Mutating an antibody Fv against a bacterial TusA-related sulfurtransferase

The surface that the antibody covered on this bacterial TusA-related sulfurtransferase ran from one face of a helix across to the neighbouring strands and loops. It mixed nonpolar side chains with acidic and basic ones. All structures and binding effects described here were computed, and none was measured.

Target sequence: MSEVLEFDEQVDITDKVCPLTFVTAKVAIEELDDGQVLAIRMNDGEPVQNVPRSFKEDGHKILKLNDNEDGTYTLFVRKVEE

Starting Fv: VH: QVQLKESGPGLVQPSQTLSLTCTVSGFSLTSNSVNWVRQATGRGLEWMGGVSKGGSTLYNSALKSRLTITRDTSKSQVFLKMHSLQSEDTATYYCARPLKQGKYVTQLLDAWGQGTTVTVSS VL: DIQMTQSPASLSASLGETVTIECRASEDIDDDLAWYQQKPGKSPQLLIYNANELETGVPSRFSGSGSGTQYSLKINSLQSEDVASYFCQHGDFDTATFGGGTKLELK

Antibody residues are marked HC (heavy chain) or LC (light chain), and unmarked residues belong to the target. Numbering runs sequentially along each chain, without an antibody numbering scheme.

In the starting model, HC Lys103 and HC Val105 of CDR-H3 made backbone-to-backbone hydrogen bonds with Asp67 and Leu65. LC Phe93 lay against Pro52, Ile62, Leu65 and Leu75. Salt bridges joined HC Lys53 to Asp67, LC Asp32 to Lys64, and LC Asp94 to Lys56. Each trial modified the best design so far.

The first trial assessed HC Val105Thr with LC Asp32Thr, and the binder was predicted to underperform the starting design. HC Val105 had rested on Leu65 and Tyr73, while LC Asp32, in CDR-L1, had paired with Lys64. The variant could not be placed reliably on the target. Putting a hydroxyl into a nonpolar contact or removing the charge could each have been responsible.

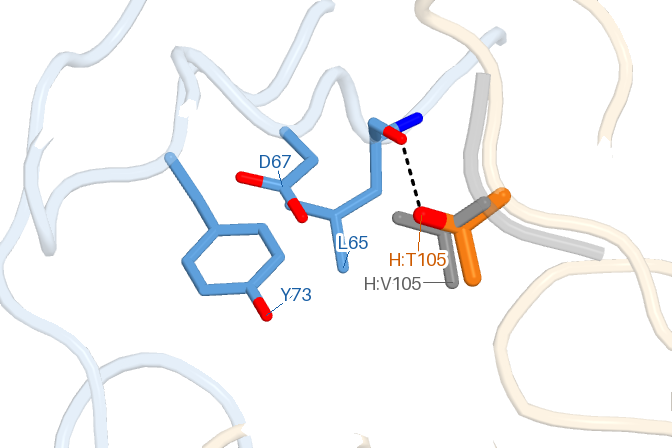
HC Val105Thr beside Leu65, Asp67 and Tyr73, with the old side chain in gray, the new one in orange and target residues in blue. These views use one predicted model apiece and draw its polar contacts as dashes; the description keeps to bonds found in a majority of the models.

The interaction made by the HC Gly55Arg variant kept the predicted strength of the starting design. Neither residue at this CDR-H2 position held a steady contact with the target, so the added charge apparently found no partner.

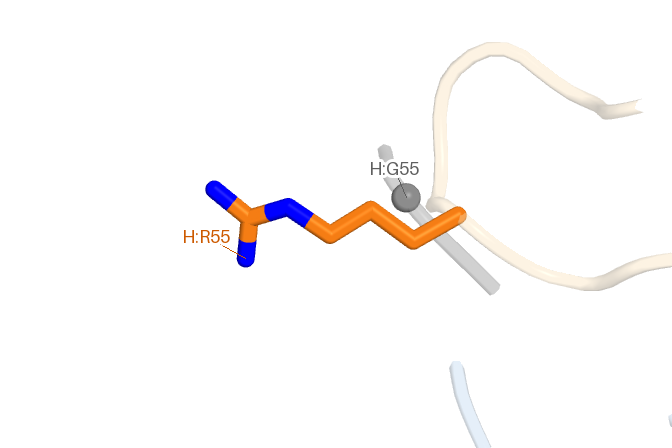
HC Gly55Arg, with no target residue near enough to be drawn.

When HC Thr57Ser was introduced, the modelled complex was about as tight as before. Threonine, also in CDR-H2, had only grazed Gln49. The serine variant formed a backbone hydrogen bond to it, but that bond brought no evident benefit.

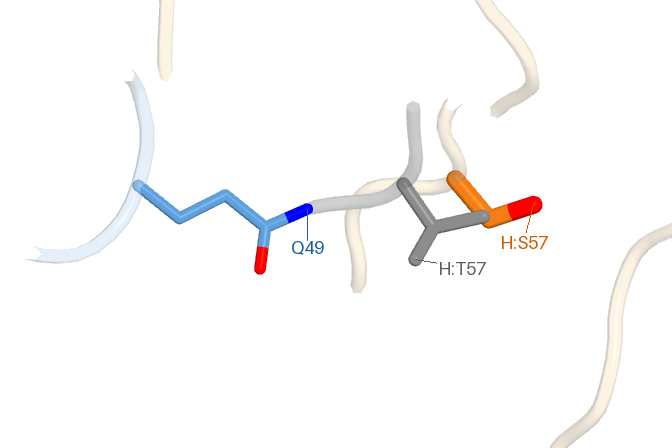
HC Thr57Ser beside Gln49.

The next trial assessed HC Ser56Pro with LC Phe93Tyr, and the binder was predicted to outperform the starting design. In CDR-H2, serine's hydrogen bond to Asp44 gave way to proline packing against Gly45 and Gln49. In CDR-L3, tyrosine retained Pro52, Ile62 and Leu65 and exchanged Leu75 for Lys56. Proline may have stiffened its loop, and tyrosine may have suited a nonpolar patch with a polar rim, although this trial could not separate the two. Both mutations were carried forward.

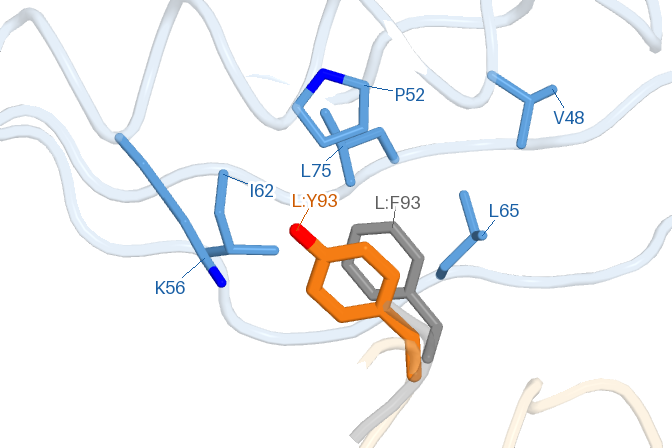
LC Phe93Tyr among Val48, Pro52, Lys56, Ile62, Leu65 and Leu75.

The HC Thr57Ile variant was computed to keep the binding strength of the best design so far. In that design HC Thr57 made a backbone hydrogen bond to Gln49. Isoleucine merely brushed Gln49, and HC Pro56 lost touch with Gly45. Since neither gaining nor losing the Gln49 bond had mattered, it was probably peripheral.

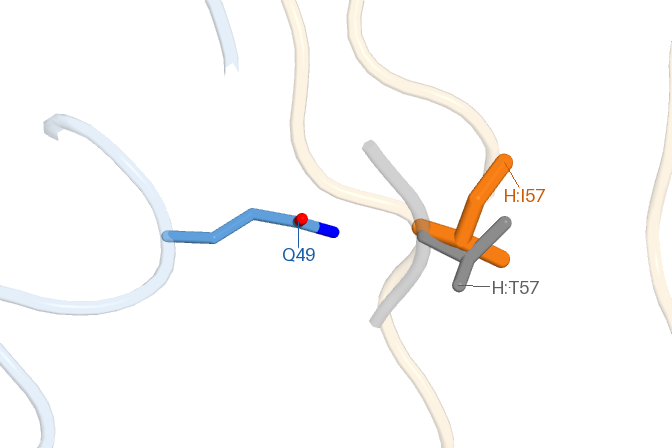
HC Thr57Ile beside Gln49.

When HC Lys103Phe and LC Asp94Tyr were introduced, the predicted complex was weaker. HC Phe103 kept the backbone bond to Asp67 but lost lysine's packing on Asn66. LC Tyr94 gave up the Lys56 salt bridge and only skimmed Val48, Gln49 and Arg53. The antibody shifted, and Lys56 left LC Tyr93 and paired with LC Glu27. That substitute bridge apparently did not make up for the losses.

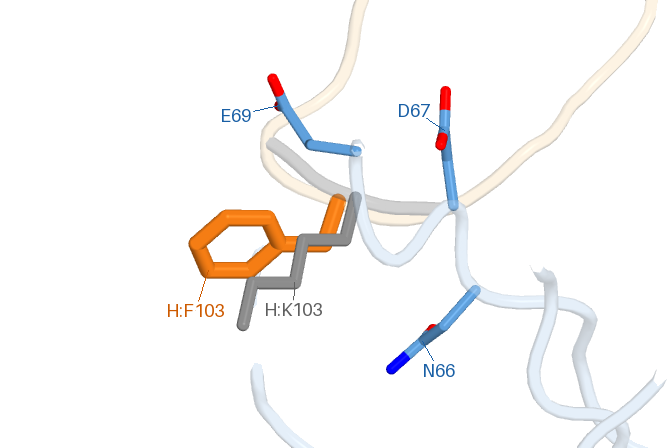
HC Lys103Phe beside Asn66, Asp67 and Glu69.

With HC Lys53Val and LC Asp94Tyr assessed together, the binder was predicted to underperform the best design so far. HC Lys53, in CDR-H2, had bridged to Asp67, whereas valine hardly reached Tyr73. LC Tyr94 now packed on Lys56 and hydrogen-bonded to it in place of the salt bridge. The pose shifted, separating HC Pro56 from Gly45 and LC Tyr93 from Lys56. Two weaker variants sharing LC Asp94Tyr suggested that Lys56 preferred an acidic partner, though neither isolated the mutation.

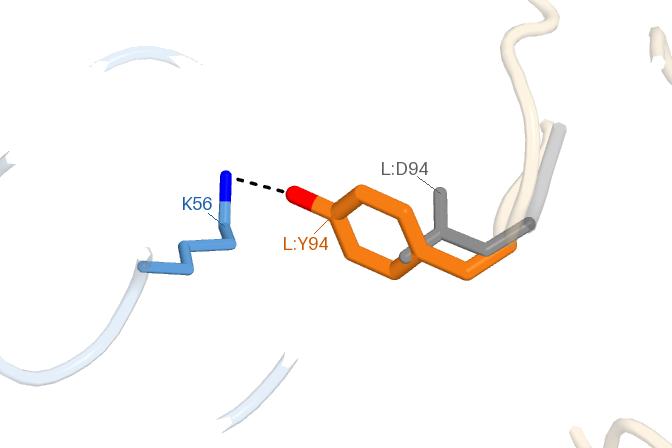
LC Asp94Tyr beside Lys56.

The interaction made by the HC Gly102Thr and LC Tyr93Met variant lost a great deal of predicted strength. HC Gly102, in CDR-H3, had made no steady contact, while LC Tyr93 had spanned Pro52, Lys56, Ile62 and Leu65. No dependable pose emerged. Flexible methionine may have been a poor stand-in for the ring, or branched threonine may have distorted a loop that needed glycine.

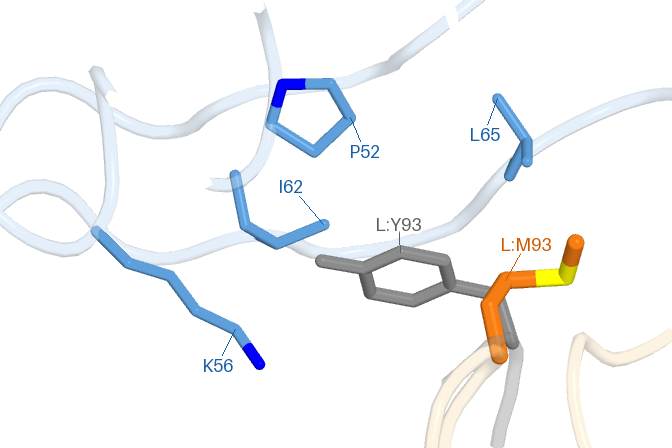
LC Tyr93Met with Pro52, Lys56, Ile62 and Leu65, the variant laid onto the earlier design's pose.

When LC Asn52Met was introduced, the computed complex was essentially no different in strength. This CDR-L2 position had no lasting contact with either side chain, so the extra nonpolar surface probably went unused.

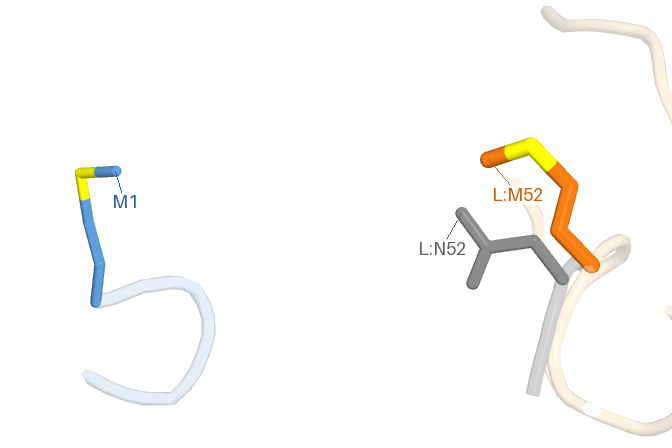
LC Asn52Met near Met1.

A further trial assessed LC Asp30Ser/Asp94Gly, and the binder was predicted to fall far below the best design so far. In that design LC Asp30, in CDR-L1, bridged to Lys64, and LC Asp94 bridged to Lys56. Without them, the modelling settled on no reliable pose. The two acids may have helped orient the light chain between the lysines, but their separate contributions remained unknown.

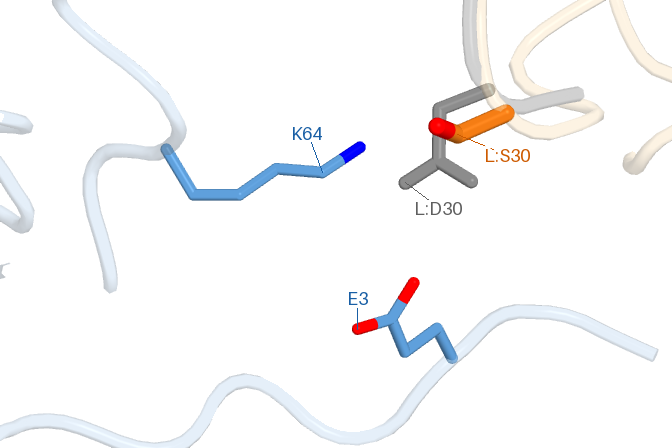
LC Asp30Ser with Glu3 and Lys64, the variant laid onto the earlier design's pose.

The interaction made by the HC Lys103Arg/Tyr104Phe variant held its predicted strength. Arginine reproduced lysine's packing on Asn66 and its backbone bond to Asp67. Phenylalanine, next along CDR-H3, stayed on Lys64 and Asn66 and also reached Ser2 and Glu3. These conservative changes seemed to preserve what mattered, with no evident reward for touching the target's N-terminus.

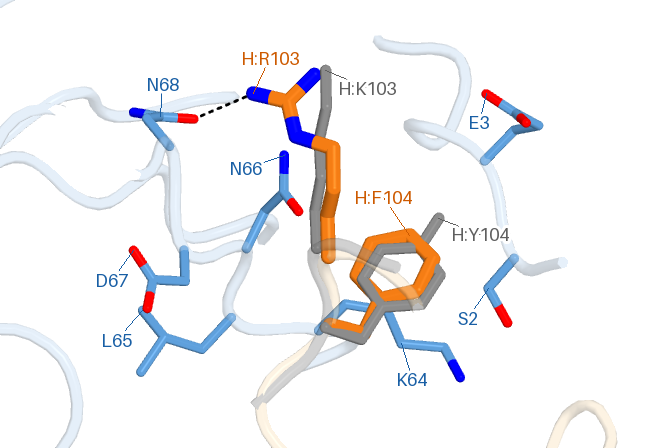
HC Lys103Arg/Tyr104Phe with Ser2, Glu3 and Lys64 through Asn68.

When HC Lys103Tyr and LC Tyr93Asn were introduced, the modelled complex was weaker. HC Tyr103 kept the Asp67 backbone bond but lay on Ser2 instead of Asn66. LC Asn93 retained only Leu65 from the patch that tyrosine had covered, and LC Asp28 gained a backbone hydrogen bond to Lys61. Replacing a broad ring with a small amide was a plausible cause, though the heavy chain mutation may have contributed.

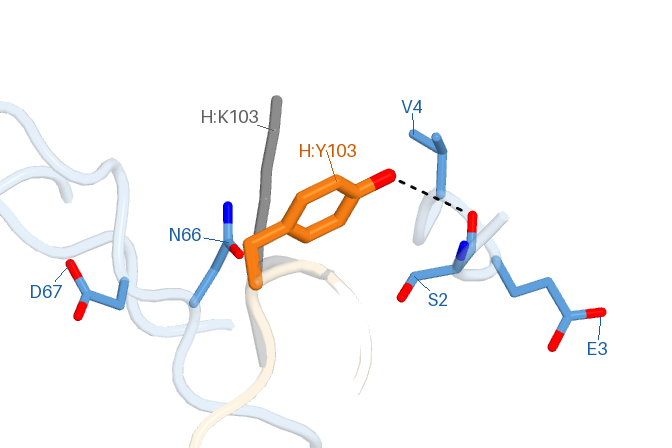
HC Lys103Tyr with Ser2, Glu3, Val4, Asn66 and Asp67.

HC Lys103Ala was assessed alone, and the binder was predicted to perform like the best design so far. Alanine lost the packing on Asn66 and kept the backbone bond to Asp67. The position therefore seemed to work through its main chain, and lost Asn66 packing was unlikely to explain the earlier results with aromatic residues here.

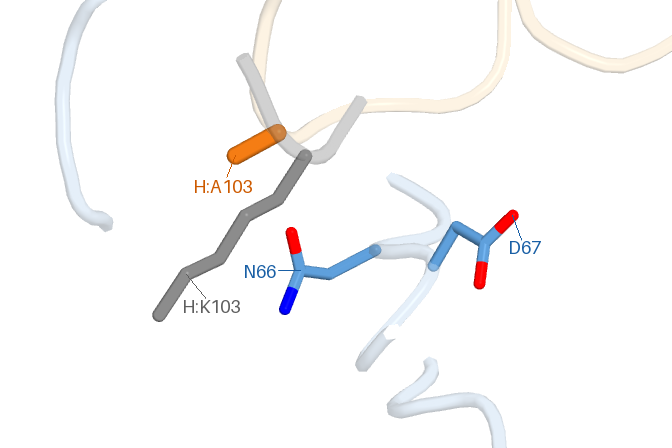
HC Lys103Ala beside Asn66 and Asp67.

The HC Lys53Glu and LC Tyr93Ser variant suffered a large loss of predicted binding strength. Its pose was too uncertain for contacts to be read. Glutamate put a negative charge where lysine had paired with Asp67, and serine removed the ring from the patch around Pro52 and Ile62. Repulsion, lost packing or both could have accounted for the result.

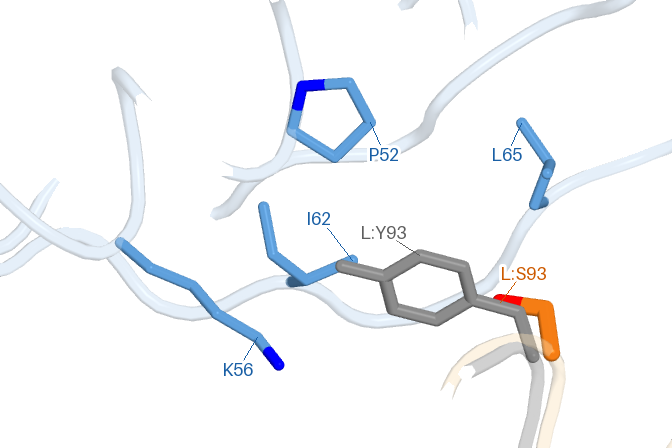
LC Tyr93Ser with Pro52, Lys56, Ile62 and Leu65, the variant laid onto the earlier design's pose.

When HC Lys53Gln/Val105Ile was introduced, the predicted complex was tighter. Glutamine gave up the Asp67 salt bridge and made no steady contact, so that bridge was dispensable in this combination. Isoleucine kept valine's backbone bond to Leu65 and its packing on Leu65 and Tyr73, and extended to Asp67. HC Gly55 gained backbone hydrogen bonds to Asp44 and Tyr73, while HC Pro56 left Gly45. Fuller packing and a reseated CDR-H2 may both have helped, and the pair was carried forward.

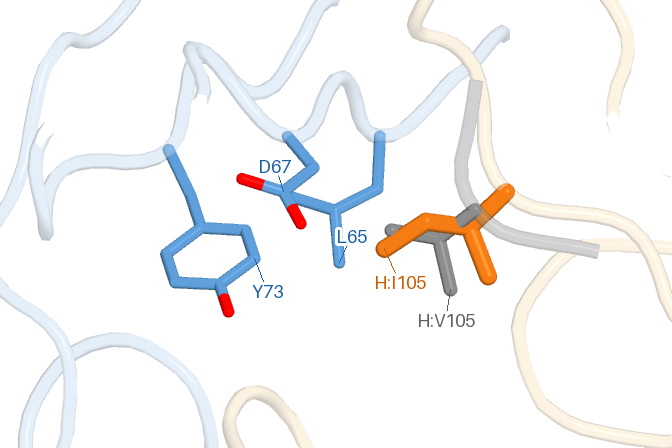
HC Val105Ile beside Leu65, Asp67 and Tyr73.

The reversion HC Pro56Ser was assessed next, and the binder was predicted to underperform the best design so far by a wide margin. Proline had by then settled against Val48 and Leu65. Serine recovered its hydrogen bond to Asp44, but that packing disappeared, as did both HC Gly55 bonds. This single change showed proline's value in this background, probably as both a nonpolar contact and a brace for the neighbouring backbone.

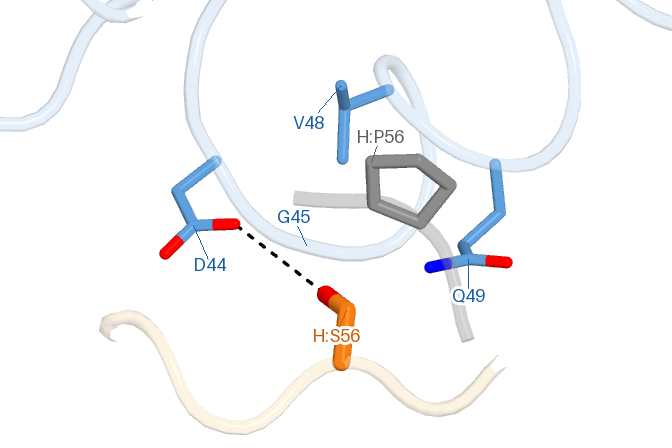
HC Pro56Ser with Asp44, Gly45, Val48 and Gln49, the old binder laid onto the new pose.

The interaction made by the HC Tyr104Glu variant gained predicted strength over the best design so far. Tyrosine had packed on Lys64 and Asn66. Glutamate kept only Lys64, and LC Asp32 lost its salt bridge to that lysine. The contacts did not explain the gain: an acid near Lys64 may have been electrostatically favorable, but no new salt bridge appeared. The mutation was carried forward.

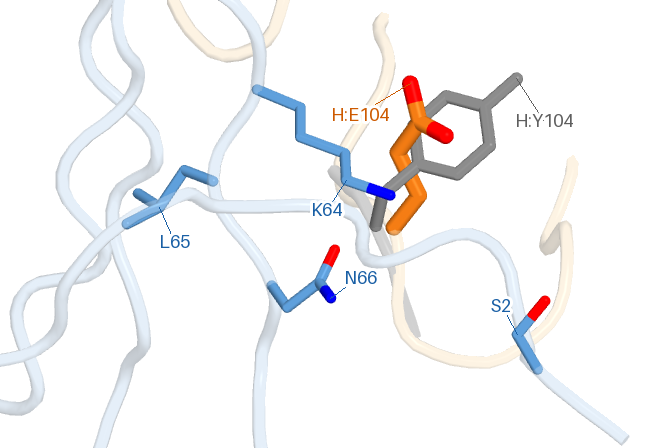
HC Tyr104Glu with Ser2, Lys64, Leu65 and Asn66.

When HC Gly54Arg/Lys103Phe was introduced, the computed complex was far weaker. The antibody adopted a different pose. HC Gly54 had lightly touched Asp44 and Tyr73, whereas arginine there took over backbone bonding to Asp67. HC Phe103 left Asn66 and Asp67 for Glu6, Leu63, Lys64 and Phe76. Arginine may have been too bulky for the CDR-H2 turn, though phenylalanine could also have encouraged the move.

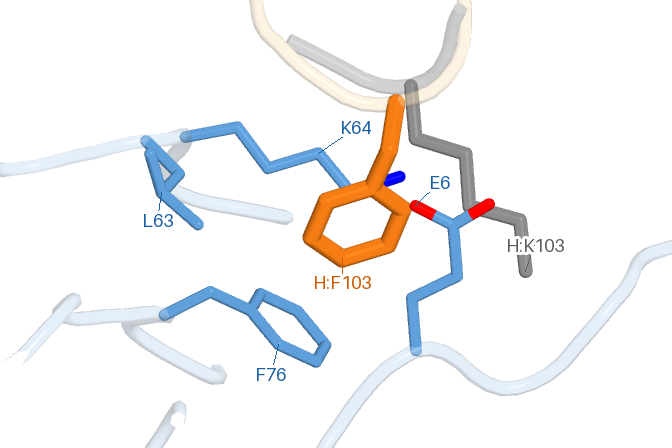
HC Lys103Phe with Glu6, Leu63, Lys64 and Phe76, the old binder laid onto the new pose.

The best design overall carried HC Lys53Gln/Ser56Pro/Tyr104Glu/Val105Ile and LC Phe93Tyr. It was predicted to bind far better than the starting Fv, and its interface was modelled with confidence.

Final Fv: VH: QVQLKESGPGLVQPSQTLSLTCTVSGFSLTSNSVNWVRQATGRGLEWMGGVSQGGPTLYNSALKSRLTITRDTSKSQVFLKMHSLQSEDTATYYCARPLKQGKEITQLLDAWGQGTTVTVSS VL: DIQMTQSPASLSASLGETVTIECRASEDIDDDLAWYQQKPGKSPQLLIYNANELETGVPSRFSGSGSGTQYSLKINSLQSEDVASYFCQHGDYDTATFGGGTKLELK

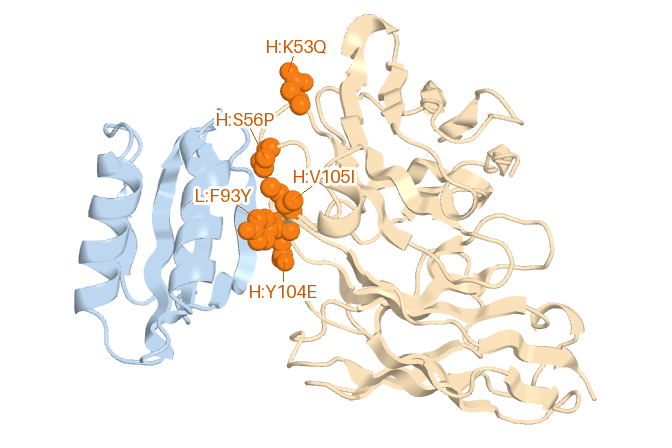
The whole final complex, with the target in pale blue, the antibody in pale orange and side chains that differ from the start as orange spheres.

On this target, the predictions favored a CDR-H3 that paired its backbone with Leu65 and Asp67. They favored a branched nonpolar residue at HC 105, with isoleucine covering Leu65, Asp67 and Tyr73, and glutamate over tyrosine at HC 104, against Lys64. The side chain at HC 103 could be lysine, arginine or alanine. In CDR-H2, the clearest preference was for proline at HC 56, which finally rested on Gln49, next to an HC Gly55 whose backbone bonded to Asp44 and Tyr73. Neutral glutamine served at HC 53. On the light chain, the predictions favored an aromatic ring at LC 93 over Pro52, Ile62 and Leu65, and an acid at LC 94 facing Lys56.

The predictions argued against serine at HC 56 and offered nothing for the changes tried at HC 57 or LC 52. Less certainly, because these mutations came only in pairs, they discouraged removing the LC 93 ring or the light chain aspartates, enlarging HC Gly54 or HC Gly102, and placing valine or glutamate at HC 53, an aromatic residue at HC 103 or threonine at HC 105.